Side-chain recognition between a minibinder and a CopZ zinc binding domain-containing protein

The starting design was a 66-residue minibinder directed at a bacterial CopZ zinc binding domain-containing protein. All structures and changes in binding described here were computed, and none was measured in the laboratory.

Target sequence: MSQCCVTSHTGASPTCPKNGKPTRPVGRNTVEGLIKPEIKADLLPQPYYYCNAPDCDTVYVSEGGDHLITKDMLTVRVGIKESEDPIPLCYCFEYERSDVQEDIRLKNNTEIETIIRQHVKAKECWCEEANPSGACCLGEVAKAIKLAKALKDQGLL

Starting design: QKIYEFIAYTNYRNEDYAYDIIYEVAMKYMIDDDDFKLSNIDYIFKDNIITFKFRGDIYIIYLIKQ

Predicted starting complex, target first:
């Protein structure tokens, strides 16, 4: 018996109405857990989608496009949408972009990715509830490490 | 040297999510390999295919619209 290895994200994802870029499905639990209490009554009975565009204030969009939730409507800062510290990078373990940058600047290395992975392996992470994207932070951590190393190589860190 | 092929059915076939997709594959098939660091992966993203190397093996992820 042979089965195709499949990662599935079902359903059509809308584009973000503000920038036209693709969006990613996000769990209802994530949205409800991170928006301000006064915004909860405005939620539509539709799937919601995450906009990861850094230059866009929109964080969530409803499937029909009728409801946009902007970063100021969340109880946490949305790290990819921020240009000034503190910039959250890993919400479960409270790592910030500056933590990665400081490690790379001082030591040309960081243990943050390894530490986070050890916690994930030990099932000590609740990314679906803590991260605005509803996903594990390790992808963004990897990007932050690569960026920090590039900045250091350029003398900018 | 081995080649591992994976299919990801997704409507978000955007390079901005490449590390997230690689991580999802890694969580299923490399979770116990302590030498795997996502930040050490240099991937190629082209024609909705993600390709990377790890431990001398080649990993190919085909992104197919649902």
């Amino acid at each position: 018996m042979s089965q195709c290895c499949v990662t599935s994200h079902t359903g059509a994802s809308p584009t973000c109405p503000k920038n036209g870029k693709p969006t990613r499905p996000v769990g209802r639990n994530t949205v409800e857990g991170l928006i301000k209490p006064e915004i909860k009554a405005d939620l539509l009975p539709q799937p919601y989608y995450y906009c990861n565009a850094p230059d866009c204030d929109t964080v969530y969009v409803s499937e029909g496009g009728d409801h946009l939730i902007t970063k100021d409507m969340l109880t946490v800062r949305v790290g990819i949408k921020e240009s000034e510290d503190p910039i959250p990078l890993c919400y479960c373990f409270e790592y910030e972009r500056s933590d990665v940058q400081e490690d790379i600047r001082l030591k040309n290395n960081t243990e943050i990715e390894t530490i986070i992975r050890q916690h994930v392996k030990a099932k000590e992470c609740w990314c679906e509830e803590a991260n605005p994207s509803g996903a594990c932070c390790l992808g963004e951590v990897a990007k932050a490490i690569k960026l920090a190393k590039a900045l250091k190589d350029q003398g900018l860190l | 040297q081995k080649i591992y092929e994976f299919i990801a059915y997704t409507n978000y076939r955007n390079e901005d999510y490449a590390y997230d997709i690689i991580y999802e594959v890694a969580m299923k098939y490399m979770i116990d390999d302590d030498d795997f660091k996502l930040s050490n992966i240099d991937y190629i993203f082209k024609d909705n295919i993600i390709t990377f190397k790890f431990r001398g093996d080649i990993y190919i992820i085909y992104l197919i619209k649902q």

The binder lay against the target with its first helix and the loops on either side. Ahead of the helix, its Y12 and Y17 rested on a loop surface around target R24. From the helix, Y19 lay across target G139, A142, K143 and K146, Y23 met target C136 and L138, and M27 met target V120. The long loop that followed hydrogen-bonded through its backbone to target E113, R117 and K146. Salt bridges joined D20 to target R24, D32 and D34 to target K121, and D42 to target K146.

Each variant was made from, and compared with, the best design up to that point, called the baseline. Residues belong to the binder unless marked as the target's.

1. M30L+S39N altered the long loop, where the backbone of M30 bonded to target R117, and S39 bonded to target E113 and K146 while resting on target A142 and I145. The pair seemed to leave predicted affinity intact, and the starting design remained the baseline. N39 kept the serine's contacts and added a hydrogen bond to target K149, whereas L30 had no lasting contact. Gain and loss may have cancelled.

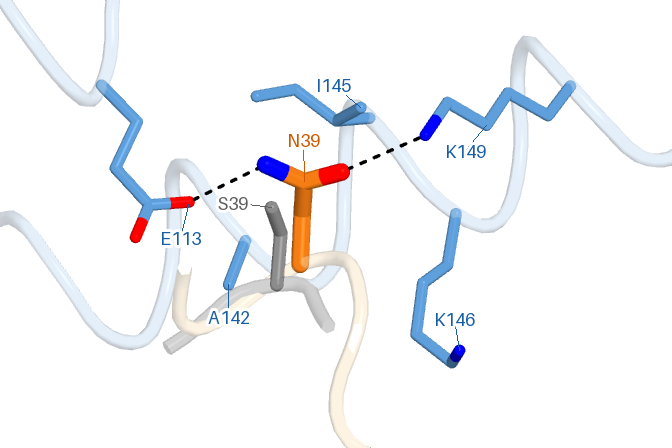
S39N beside target E113, A142, I145, K146 and K149, with the old side chain gray, the new one orange and target residues blue. Each close-up shows one of several predicted models, with close polar atoms joined by dashes; the text follows the consensus of the predictions, so the two can differ.

2. M30Y placed an aromatic ring on the residue whose backbone bonded to target R117. Against the baseline, this variant won on predicted affinity and was carried forward. Y30 itself made no steady contact. Nearby, the backbone of D34 gained a bond to target R117 and that of I31 lost one. The loop may have settled differently, but the contacts gave no clear explanation.

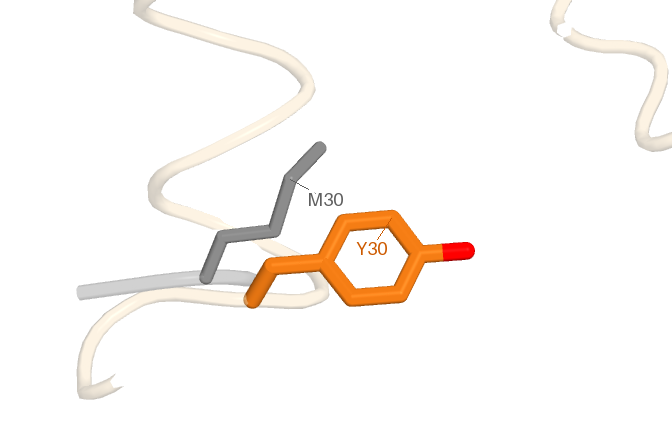
M30Y, with no target residue near enough to be drawn.

3. D20Q removed a charge from a helix position that now only grazed target R24, C136 and G139. The bottom line was poorer predicted binding, and D20 stayed. Glutamine made similarly marginal contact, but the binder shifted, parting Y12 from target H9 and S13 and breaking the backbone bond from D34 to target R117. Attraction between the aspartate and target R24 may have helped orient the helix.

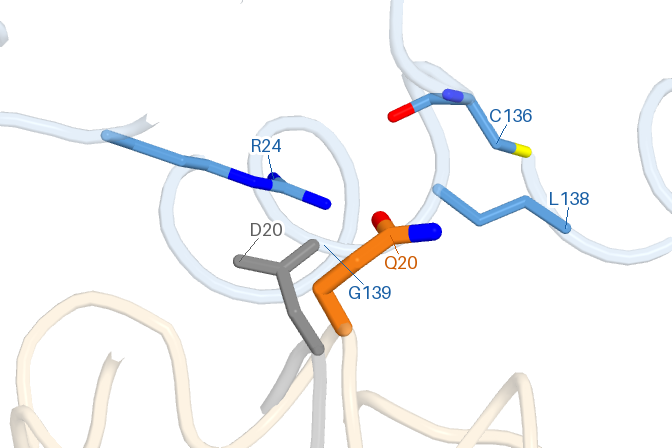
D20Q near target R24, C136, L138 and G139.

4. Y19D+D20A changed that aspartate together with its neighbour, whose ring lay against target A142, K143 and K146. The prediction read as a large loss in affinity, and the pair was dropped. The binder could no longer be placed reliably. A tyrosine can cover the hydrocarbon stems of lysines as a short carboxylate cannot, which offered a likely reason, although D20A may have shared the cost.

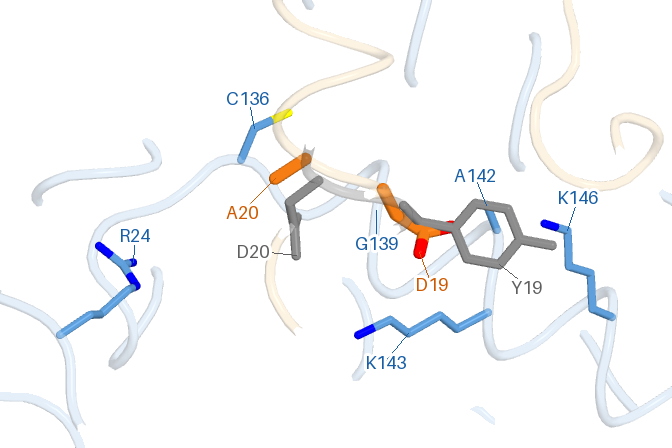
Y19D+D20A among target R24, G139, A142, K143 and K146.

5. Y23K+D42R replaced a ring resting on target L138 and an acid paired with target K146. The direction of predicted binding was steeply downward, so the baseline stood. No dependable arrangement of the complex emerged. Both mutations brought positive charge toward a face rich in lysine and arginine, and repulsion plausibly compounded the loss of packing and of the salt bridge.

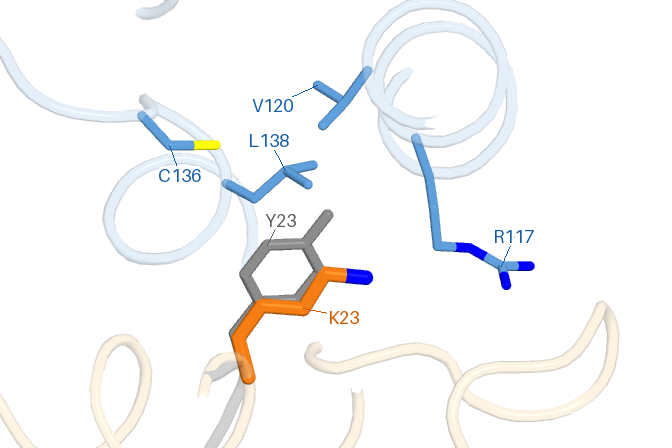
Y23K, laid onto the earlier design's pose, with target R117, V120, C136 and L138.

6. E5Q neutralized a residue of the first strand that brushed target S2 and Q3. With it applied, binding was expected to persist about unchanged, and it was not retained. Q5 had no stable partner, and contacts elsewhere were both gained and lost, mostly around target R117. The charge at this peripheral site apparently mattered little.

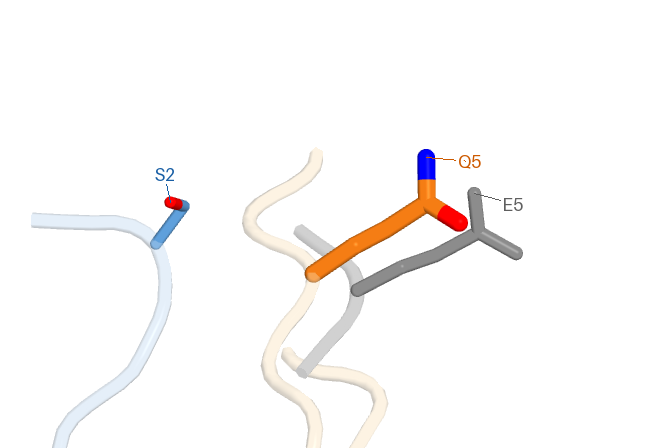
E5Q next to target S2.

7. Y23F+S39Q took the hydroxyl from the ring on target L138 and lengthened the residue that met target E113, A142, I145 and K146. The pair seemed to enhance predicted affinity and became the baseline. In a shifted pose, F23 lay against target R117 and V120 as well as L138. Q39 reached target K149 but left A142, while D16 bonded to target N52 and I31 settled on target R117 and K121. A snugger seat for the ring may have helped, though neither mutation was tested alone.

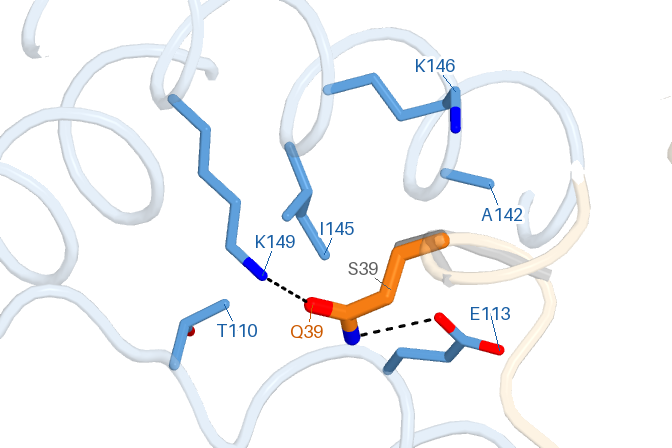
S39Q among target E113, A142, I145, K146 and K149.

8. F23W+I31V enlarged the ring seated on target R117, V120 and L138 and shortened the loop residue lying on target R117 and K121. This variant lost heavily to the baseline on predicted affinity and was set aside. V31 kept its partners, but W23 retained only target L138. The binder moved, and the backbone of Q39 let go of target K146. The pattern suggested that an indole was too bulky for the site.

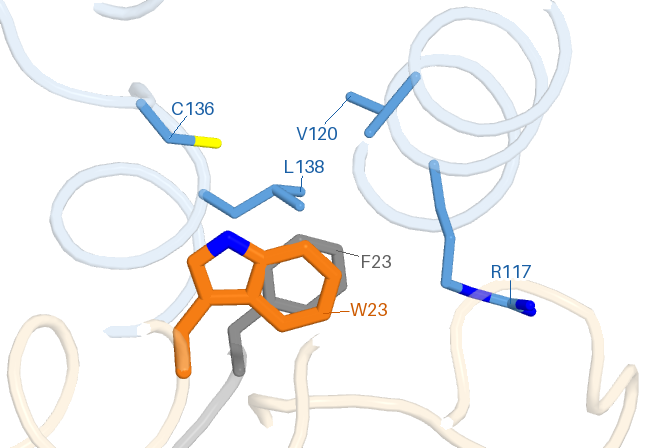
F23W with target R117, V120, C136 and L138.

9. A26Y+K37L+Q39S+F54Y ranged across the binder. A26 in the helix and F54 in the third strand had no regular contact, K37 skimmed target E113, T114 and R117, and Q39 engaged target E113, I145, K146 and K149. The net result was improved predicted binding, and all four mutations were carried forward. L37 packed against target E113, and the restored serine gave up target K149 to regain A142. Elsewhere D34 formed a salt bridge with target K121. Removing a lysine near target R117 may have eased repulsion. The new tyrosines made no steady contact, but indirect contributions could not be excluded.

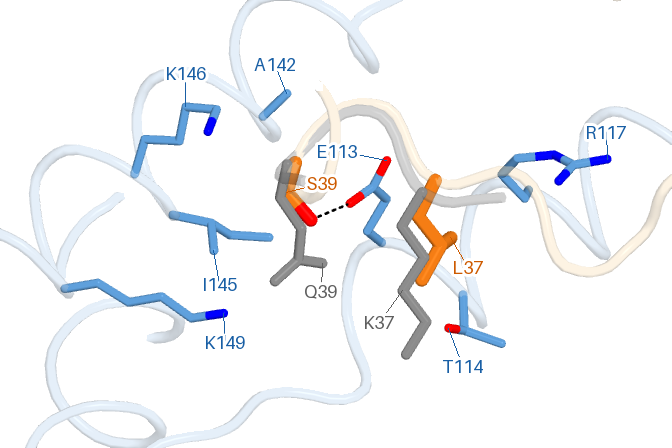
Q39S+K37L with target E113, T114, R117, A142, I145, K146 and K149.

10. Y19D+F23L removed two rings from the helix, the first lying on target A142, K143 and K146 and the second on target R117 and L138. The computed result read as a loss in affinity, and both rings stayed. D19 held only target K143, and L23 touched target C136 and L138 but not R117. A salt bridge from D20 to target R24 appeared, yet it seemingly could not compensate for the reduced cover given by the smaller side chains.

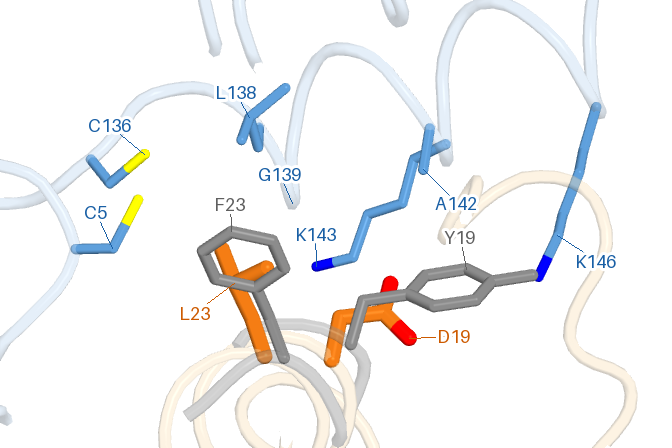
Y19D+F23L facing target C136, L138, G139, A142, K143 and K146.

11. Y12V+Y17W changed the loop ahead of the helix, where Y12 rested on target R24 and P25, and Y17 lay on target R24 and bonded to target N52. Predicted binding moved sharply downward, and the baseline was kept. The variant had no well-defined position on the target. Valine may have been too short, or tryptophan too large and unable to replace the tyrosine's hydrogen bond; the effects could not be separated.

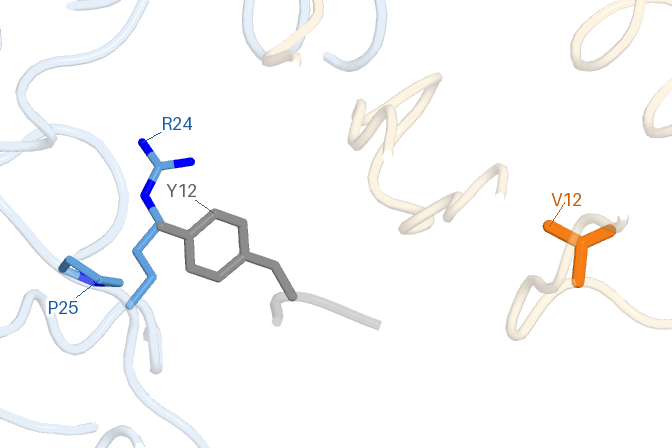
Y12V, superimposed on the earlier design's pose, beside target R24 and P25.

12. Y19I+F23R substituted a branched side chain for the ring on target A142, K143 and K146, and a cation for the ring on target R117 and L138. With these applied, binding was expected to weaken greatly, and neither was kept. The binder shifted, leaving I19 on target K143 alone and R23 on target C136, while D16 lost its bonds to target N52 and K143. Isoleucine probably lacked the tyrosine's reach, and arginine likely suited neither the nonpolar patch nor the adjacent target R117.

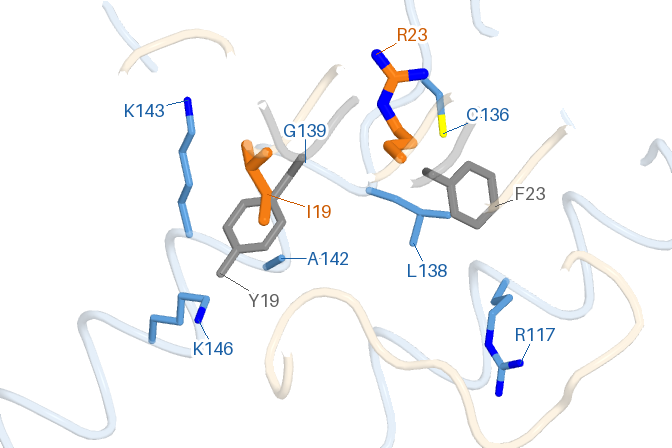
Y19I+F23R among target R117, C136, L138, A142, K143 and K146.

13. M27F+D34L replaced a helix methionine lying on target R117 and a loop aspartate that paired with target K121 and bonded through its backbone to target R117. The pair seemed to diminish predicted affinity severely and was discarded. No trustworthy pose remained to inspect. Leucine could not have kept the salt bridge, and a rigid ring may have fitted less easily than flexible methionine.

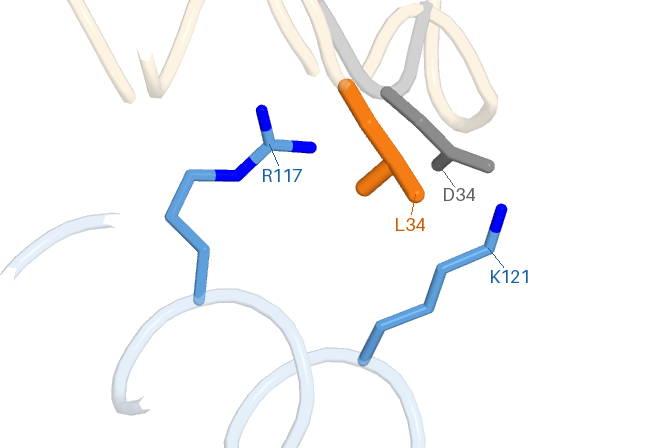
D34L, laid onto the earlier design's pose, near target R117 and K121.

14. F23Y+D42E returned the hydroxyl to the ring on target R117 and L138 and lengthened the acid paired with target K146. This variant tied with the baseline on predicted affinity and did not replace it. Y23 packed against target R117, V120 and L138, and E42 preserved the salt bridge. Both sites apparently tolerated conservative change, which cautioned against crediting the gain in variant 7 simply to removal of the hydroxyl.

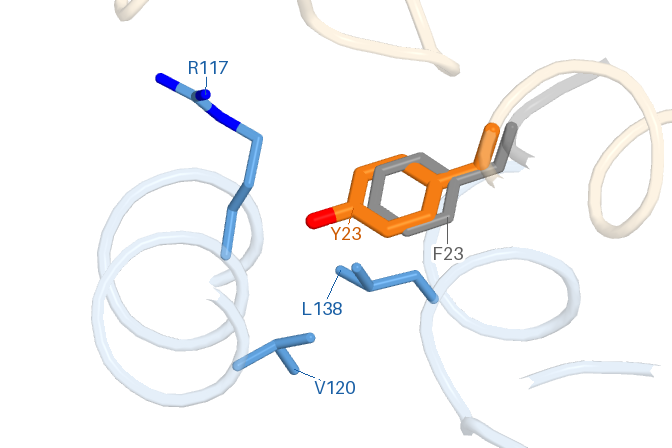
F23Y against target R117, V120 and L138.

15. D34W+D35E altered adjacent loop acids, of which D34 engaged target R117 and K121 and D35 scarcely reached target R117. The upshot was much poorer predicted binding, so both aspartates remained. The binder's placement became too uncertain to assign contacts. As in variant 13, a hydrophobic residue had displaced the acid at position 34, making that loss the likelier cause, though it was never examined alone.

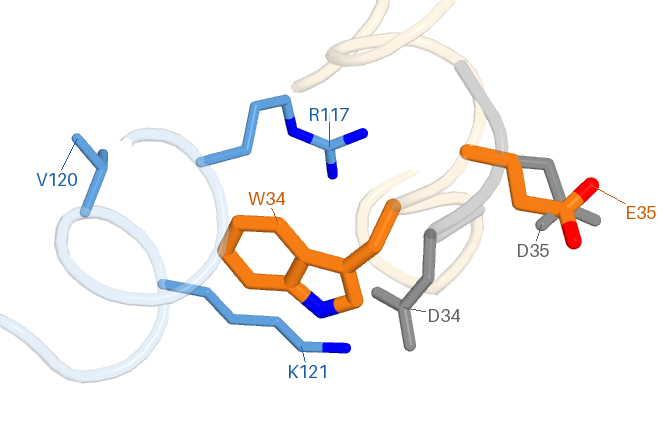
D34W+D35E, superimposed on the earlier design's pose, with target R117, V120 and K121.

16. I31V+D32P changed two loop residues that were each in glancing contact with target K121. The prediction pointed to a loss in affinity, and the baseline held. V31 had no persistent contact and P32 remained marginal, but the pose shifted and M27 came away from target R117. Proline may have constrained the loop unfavorably while also removing a negative charge near a lysine.

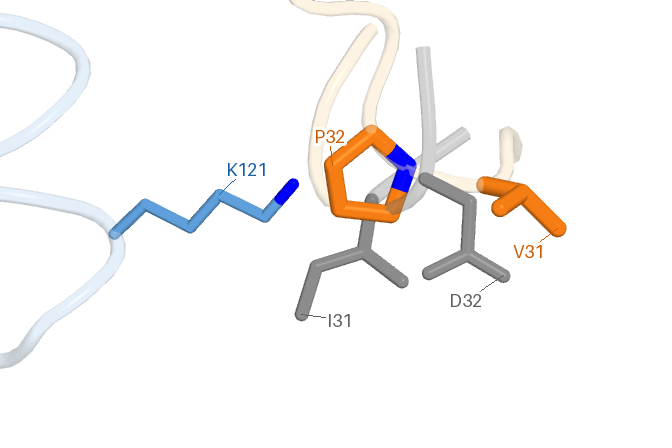
I31V+D32P beside target K121.

17. F6Y+Y30M added a hydroxyl in the first strand and restored the loop's original methionine; neither outgoing residue had steady contact with the target. The direction of predicted binding was upward, and the variant became the baseline. The new residues likewise lacked contacts, but Y26 now lay on target R117, and M27 and I31 on target K121. The effect appeared indirect. Since M30Y had been favorable in variant 2, no general preference for methionine could be inferred.

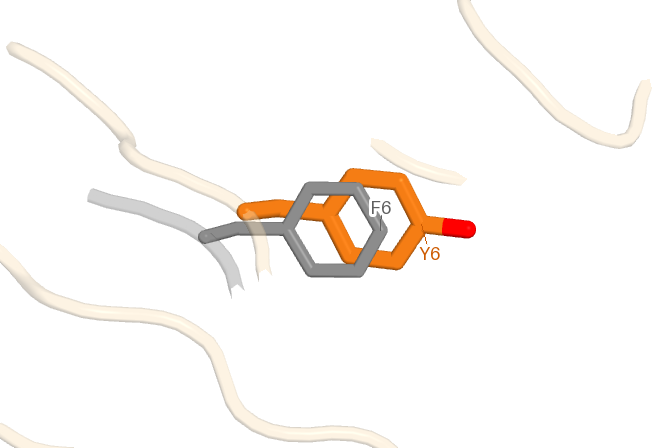
F6Y, with no target residue close enough to be shown.

18. I31V, on its own, trimmed a residue that packed against target K121 and bonded to it through the backbone. With this mutation, binding was expected to stay much the same, and I31 was retained. Valine preserved those interactions, so the extra carbon seemed dispensable. This pointed toward F23W and D32P as the costly mutations in variants 8 and 16, although the baselines differed.

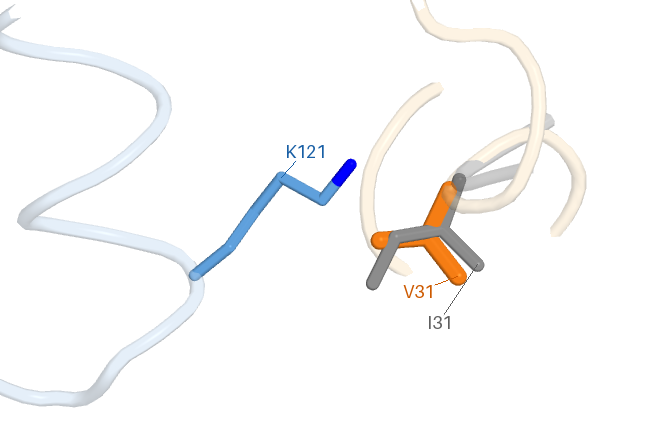
I31V next to target K121.

19. D33Q+S39N neutralized a loop acid at the fringe of target R117 and enlarged the serine set among target E113, A142, I145 and K146. The bottom line was far poorer predicted binding, and the pair was not adopted. No reliable pose was obtained. Because S39N had been tolerated in variant 1, suspicion fell on the loss of D33, which may have shaped the loop or complemented the target's charge. Asparagine might also have fitted this later baseline less well.

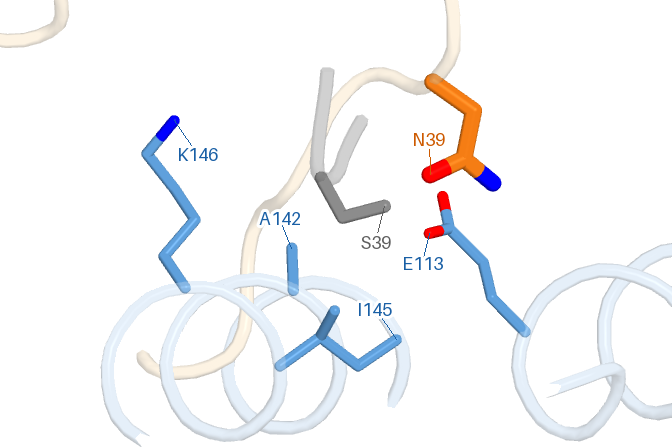
S39N, laid onto the earlier design's pose, with target E113, A142, I145 and K146.

The best design overall was variant 17, which ranked far above the start in predicted binding and had a confidently modelled interface. It differed from the start by F6Y+Y23F+A26Y+K37L+F54Y, positions 30 and 39 having returned to their original residues.

Final design: QKIYEYIAYTNYRNEDYAYDIIFEVYMKYMIDDDDFLLSNIDYIFKDNIITFKYRGDIYIIYLIKQ

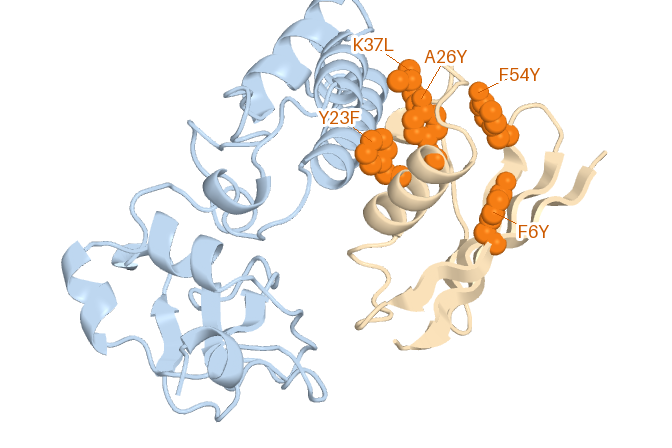
The whole final complex, with the target pale blue, the binder pale orange and the side chains that differ from the start as orange spheres.

Taken together, the predictions favored a helix that laid aromatic rings on the target's nonpolar patches and on the stems of its basic side chains. They preferred tyrosine at binder position 19, across target A142, K143 and K146, and phenylalanine or tyrosine at position 23, against target R117, V120 and L138. In the best design, Y12 and Y17 covered target R24, while Y26, M27 and I31 extended the packing over target R117 and K121. Valine served about equally well at position 31.

In the long loop, the predictions favored backbone hydrogen bonds to target E113, R117 and K146, supported by acidic side chains: aspartate at position 34 for target K121, and aspartate or glutamate at 42 for target K146. Leucine at 37 and serine at 39 completed this edge in the best design, although the amides asparagine and glutamine were accommodated at 39 in earlier settings.

The predictions disfavored variants with smaller, nonaromatic residues at position 19; leucine, tryptophan or a cation at 23; proline at 32; a hydrophobic residue at 34; arginine at 42; or replacement of Y12 and Y17 together. These warnings came from paired mutations and apply most securely to the combinations tried. Variants lacking D20 or D33 also fell in predicted binding, suggesting that acids near this basic surface were worth keeping even where they hardly touched it.